Biochemist: The target is the molybdopterin synthase sulfur carrier subunit from Planctomycetaceae.

Its sequence: MNNTSTITIRLFATLREIVGQDQLTFLWHDGLTIAELKQTLLQTYPELEPQFKAIMMARNCSYCKEAQVLQPDDEIAFIPPVSGG

The starting nanobody: QVQLQESGGGLVQPGGSLRLSCAASGLTPSIDSMGWFRQAPGKEREFVAMIRLSTGSTDYADSVKGRFTISRDNGKNTVYLQMDSLKPEDTAVYYCAAGLRLLGLRNSERAYASWGQGTQVTVSS

Structural biologist: Every structure and binding outcome here is computed, and none is measured.

Biochemist: In the binder's CDR3, R101 lies against target F26, L27 and H29, pairing backbones with L27. Binder R110 touches target Y45, hydrogen-bonds to T44's backbone and salt-bridges E47. What happens to affinity with R101H and R110M?

Structural biologist: Predicted affinity falls sharply, and no reliable pose emerges. Either arginine's reach and hydrogen bonding could be what is missed.

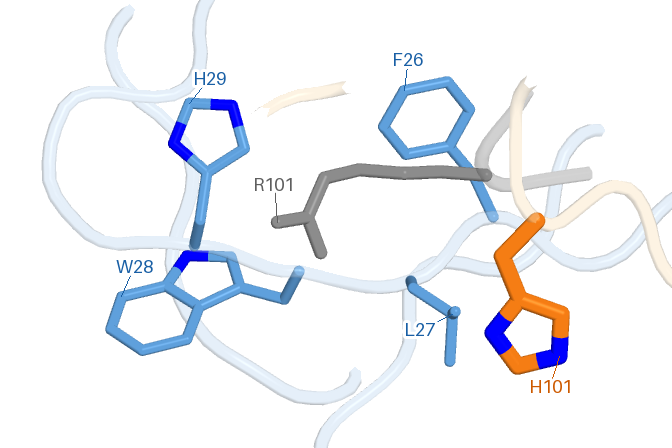
R101H beside target F26, L27, W28 and H29, with the old side chain gray, the new one orange and target residues blue. Here and below, any dashes link polar atoms that lie close in one sampled model; the description keeps to bonds found in a majority of the models.

Biochemist: The next mutant makes R106Y and A111G, at CDR3 positions without steady target contact. Is it an improvement on the start?

Structural biologist: Yes, a predicted improvement, and it becomes the running best. Neither new residue holds the target, but binder R101 gains a hydrogen bond to target L27's backbone, and binder R110 settles against target T44. The swaps may act through the loop's shape.

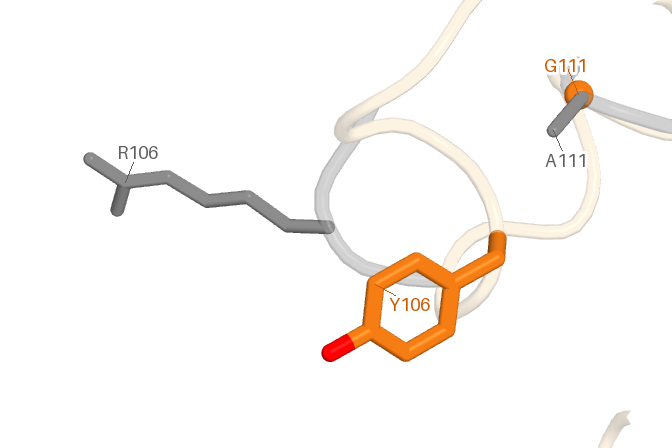
R106Y and A111G, with no target residue near enough to draw.

Biochemist: Binder L105 grazes target T44 and Y45, while Y106 has no steady partner. Would L105M with Y106H make a stronger or weaker binder?

Structural biologist: Stronger, by prediction, so both are kept. M105 rests against target Y45, while H106 stays free. Flexible methionine may fit the aromatic ring better, though either swap could be responsible.

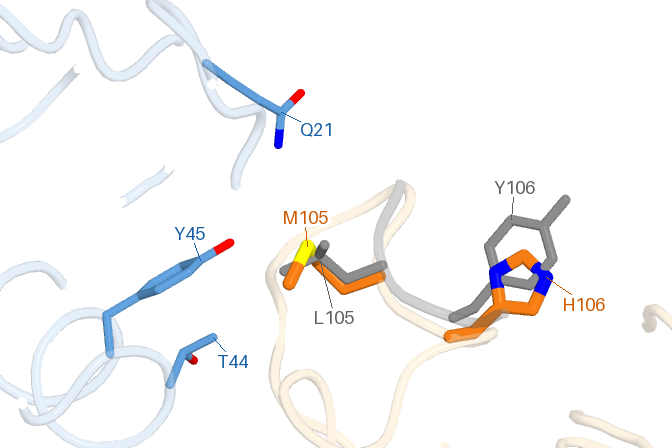
L105M and Y106H near target Q21, T44 and Y45.

Biochemist: D32 in CDR1 contacts target L27, and L102 in CDR3 nestles among target L24, F26, T40 and T44. What do D32I and L102M do to binding?

Structural biologist: Modelled binding becomes much weaker, with no dependable pose. That largely hydrophobic pocket may prefer leucine's shape, but D32I could also contribute.

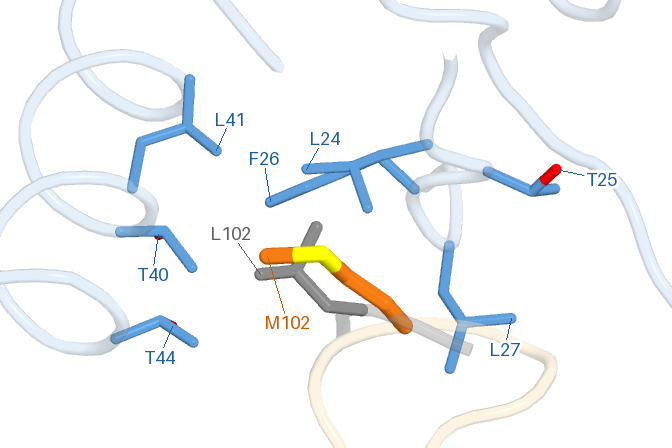
L102M among target L24, F26, T40, L41 and T44.

Biochemist: P29 in CDR1 touches target H29. Binder R101 spans target F26, L27 and H29, now bonding to the backbone of both L27 and W28. How does affinity respond to P29S and R101N?

Structural biologist: It is predicted to drop steeply, leaving no trustworthy complex. Asparagine is probably too short to replace arginine, and losing proline may loosen CDR1.

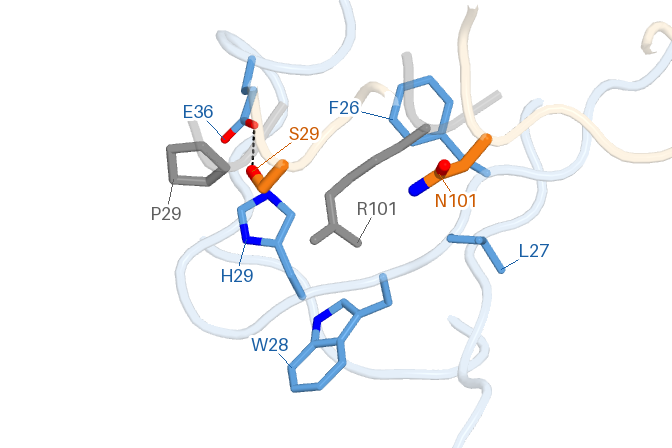
R101N and P29S near target F26, L27, W28, H29 and E36.

Biochemist: Do P29R and D32Y, changing CDR1's contacts with target H29 and L27, improve on the running best?

Structural biologist: No, the prediction is a large step backward. The binder has no convincing placement, so crowding by the larger side chains is only a guess.

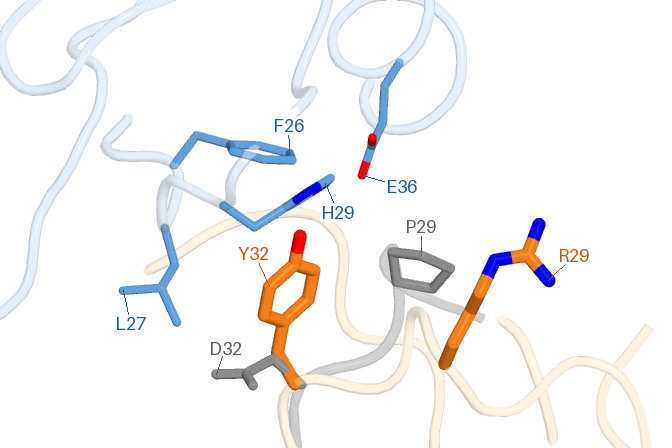
D32Y and P29R with target F26, L27, H29 and E36.

Biochemist: R52 in CDR2 brushes target L27, and binder M105 leans on target Y45. Stronger or weaker with R52K and M105I?

Structural biologist: Much weaker in the prediction, without a settled pose. Isoleucine branches near the backbone and lysine lacks arginine's flat tip, so either conservative swap might spoil the fit.

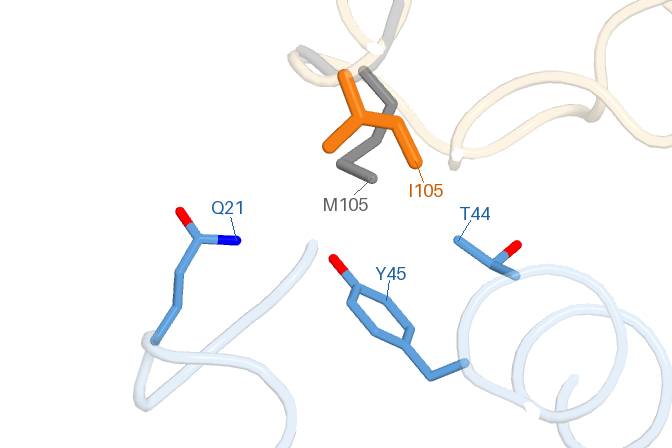
M105I near target Q21, T44 and Y45.

Biochemist: In CDR3, L100 sits against target T40 and Q43, and A113 just reaches that same Q43. What follows from L100G and A113D?

Structural biologist: Computed binding becomes far weaker. G100 only skims target L27, and D113 has no steady contact. Binder R101 loses hydrogen bonds to the target's L27 and W28 backbone, and binder M105 leaves target Y45. Glycine may slacken the loop, though the added charge could matter too.

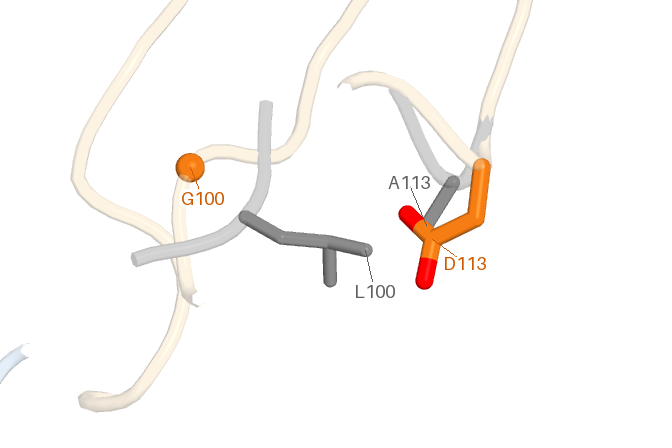
L100G and A113D, with no target residue within drawing range.

Biochemist: Binder L103 touches target T25 and pairs backbones with it, beside R101's hold on target F26 through H29. What happens to affinity with R101S and L103Y?

Structural biologist: Expected affinity plunges, and no credible pose remains. I suspect the lost arginine, as in earlier mutants, but this pair doesn't isolate it.

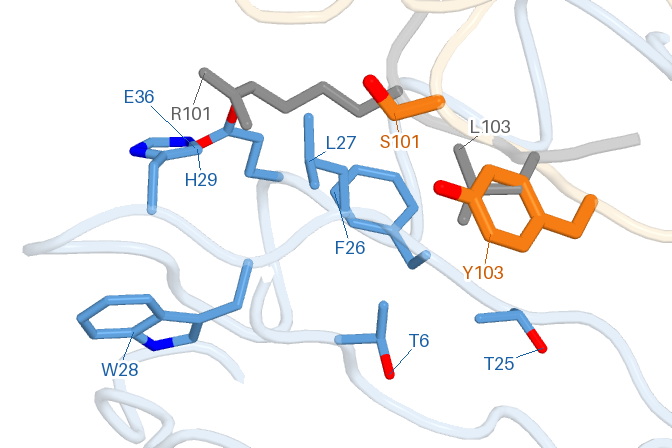
R101S and L103Y beside target T25, F26, L27, W28 and H29.

Biochemist: D32F and L102Y put rings at the binder's contact with target L27 and in the target's L24, F26, T40 and T44 pocket. An improvement?

Structural biologist: No, a major predicted setback, with no reliable docking. Tyrosine may be too bulky and polar for the pocket, although binder D32 again changes alongside it.

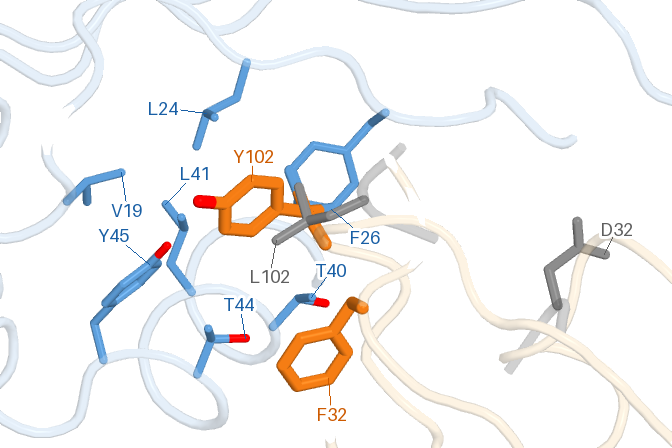
L102Y and D32F, with target residues including L24, F26, T40 and T44.

Biochemist: Binder L102 fills that pocket, and L103 pairs with target T25. Would you call the L102I, L103V mutant stronger or weaker?

Structural biologist: Far weaker, as modelled, and its placement is uncertain. Both residues remain hydrophobic, which suggests that shape matters, with branching next to the backbone fitting poorly at one or both positions.

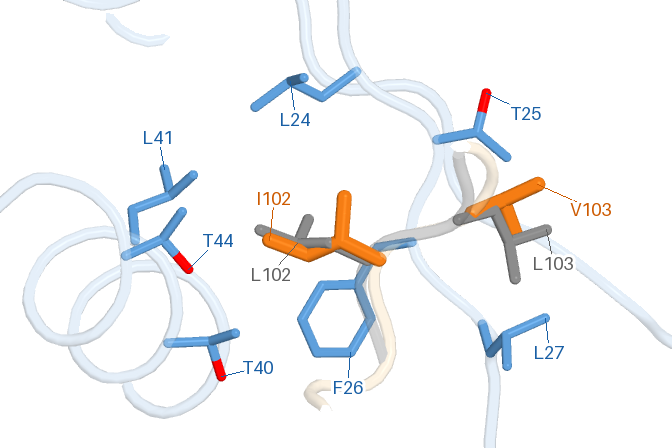
L102I and L103V near target L24, T25, F26, L27, T40 and T44.

Biochemist: S108 in CDR3 has no lasting target contact. What consequence does S108L have?

Structural biologist: Predicted binding becomes stronger, making this the running best. L108 has no steady partner either, and binder R110 loses its salt bridge to target E47. The contacts don't explain the gain.

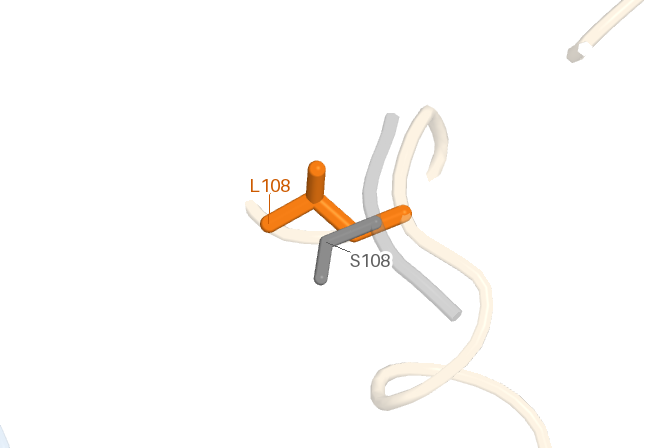
S108L, with no target residue close enough to show.

Biochemist: S54 in CDR2 grazes target L27, and binder L100 meets target T40 and Q43. Where does affinity go with S54G and L100M?

Structural biologist: It holds about steady in the prediction, so neither is kept. G54 has no steady contact, while M100 keeps leucine's partners and adds target T44. Binder L102 reaches target L41, and the binder's G104 and H106 backbones bond to target Q21. However, binder R101 loses hydrogen bonds to the target's L27 and W28 backbone, perhaps cancelling the gains.

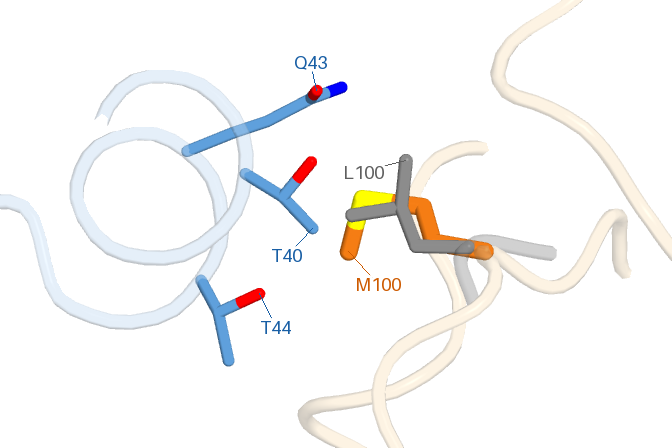
L100M beside target T40, Q43 and T44.

Biochemist: R101G alone removes the binder side chain lying along target F26 through H29. Does that beat the running best?

Structural biologist: No, it is predicted to be far worse, with no dependable pose. This swap isolates R101. Its long side chain probably anchors the loop through packing and hydrogen bonds, and glycine may also add unwanted flexibility.

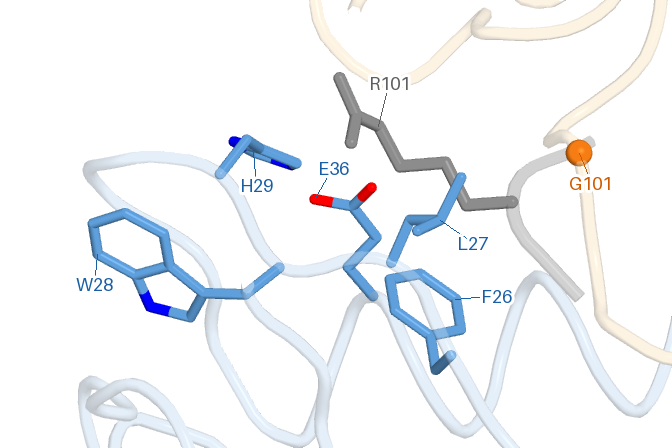
R101G with target F26, L27, W28, H29 and E36.

Biochemist: Back at binder L100, against target T40 and Q43, is L100F stronger or weaker?

Structural biologist: Neither; predicted binding is comparable, and leucine stays. F100 touches the same residues, so extra hydrophobic bulk seems to earn nothing on this polar stretch of helix.

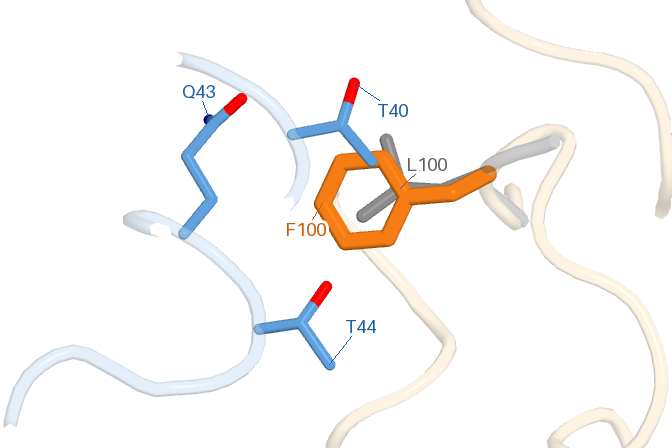
L100F beside target T40, Q43 and T44.

Biochemist: Binder R101 still holds target F26 through H29, while R110 rests on target T44 and Y45 and bonds to T44's backbone. What do R101S and R110T do?

Structural biologist: Computed binding weakens greatly, and no convincing complex forms. Losing R101 could suffice, so R110's own importance remains unclear.

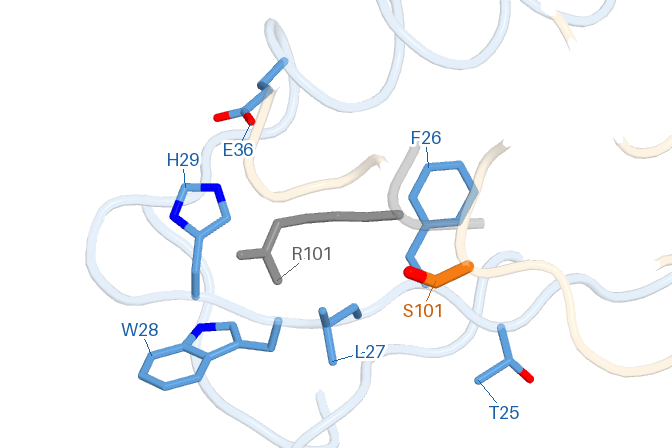
R101S near target T25, F26, L27, W28 and H29.

Biochemist: Binder L100 contacts target T40 and Q43, and L103 now lies over target T25 and L27, pairing backbones with T25. What happens to affinity with L100T and L103Y?

Structural biologist: Predicted affinity rises, and both swaps join the running best. T100 touches only target T40, Y103 keeps leucine's contacts, and binder D32 leaves target L27. Threonine may suit the polar helix surface, or tyrosine may cover the strand better; the credit can't be divided. It also suggests that R101S drove the earlier loss alongside L103Y.

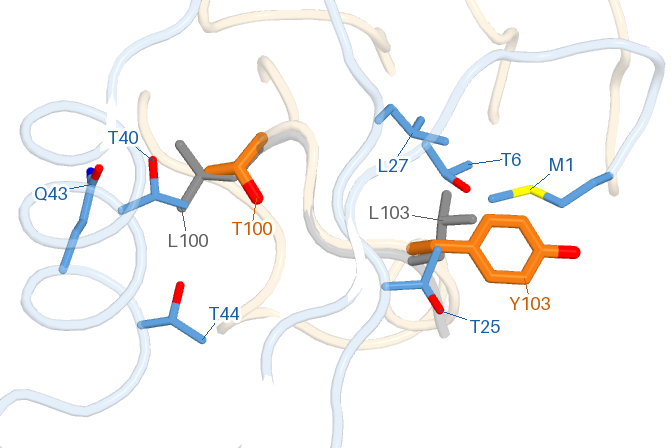
L103Y and L100T, with target residues including T25, L27, T40 and Q43.

Biochemist: With binder Y103 on target T25 and L27, is Y103R an improvement?

Structural biologist: No, roughly equal by prediction, so tyrosine stays. R103 preserves the packing and the backbone bond to target T25, presumably because its long stem can cover the same surface.

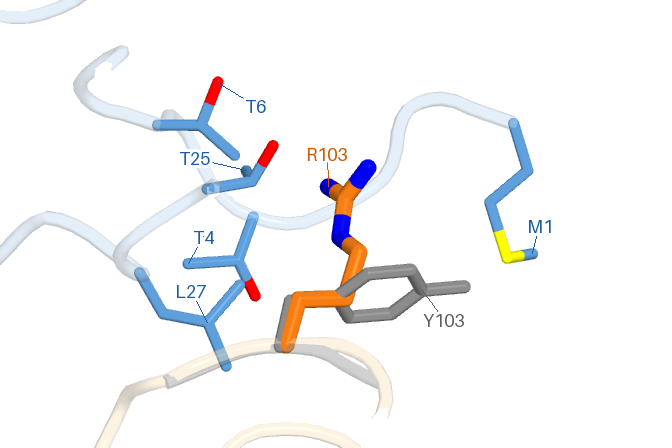
Y103R near target M1, T4, T6, T25 and L27.

Biochemist: Which design is best overall?

Structural biologist: The one carrying L100T, L103Y, L105M, R106H, S108L and A111G. It is predicted to bind far better than the start, with a confidently modelled interface.

Its sequence: QVQLQESGGGLVQPGGSLRLSCAASGLTPSIDSMGWFRQAPGKEREFVAMIRLSTGSTDYADSVKGRFTISRDNGKNTVYLQMDSLKPEDTAVYYCAAGTRLYGMHNLERGYASWGQGTQVTVSS

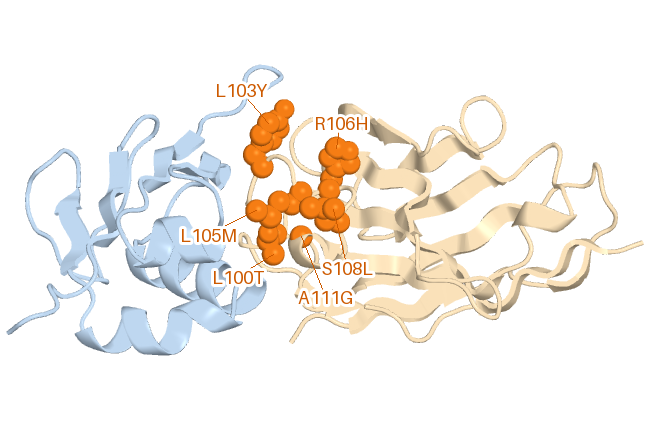
The whole final complex, with the target pale blue, the binder pale orange and side chains that differ from the start as orange spheres.

Biochemist: So what does this target want from a binder?

Structural biologist: The predictions favor a CDR3 that pairs backbones with the target strand at T25 and L27 while covering the neighboring helix. Arginine at binder 101 has the clearest support, packing along target F26, L27 and H29 and bonding to the backbone there. Leucine at 102 appears to suit the pocket of target L24, F26, T40, L41 and T44, though it is never swapped alone.

Binder 103 accepts a sizeable side chain, whether leucine, tyrosine or arginine, over target T25 and L27. Binder 100 seems to need only enough side chain to meet target T40, and threonine suffices. The favored design also sets M105 and R110 against target T44 and Y45, with no need for the E47 salt bridge. At the rim, binder P29, S30 and R52 touch target H29, E36 and L27 respectively, and even CDR3 positions without contacts can help.

The predictions argue most firmly against replacing R101. With less certainty, because those swaps come in pairs, they also disfavor glycine at binder 100, branching near the backbone at 102, 103 or 105, and bulky replacements at 29 or 32.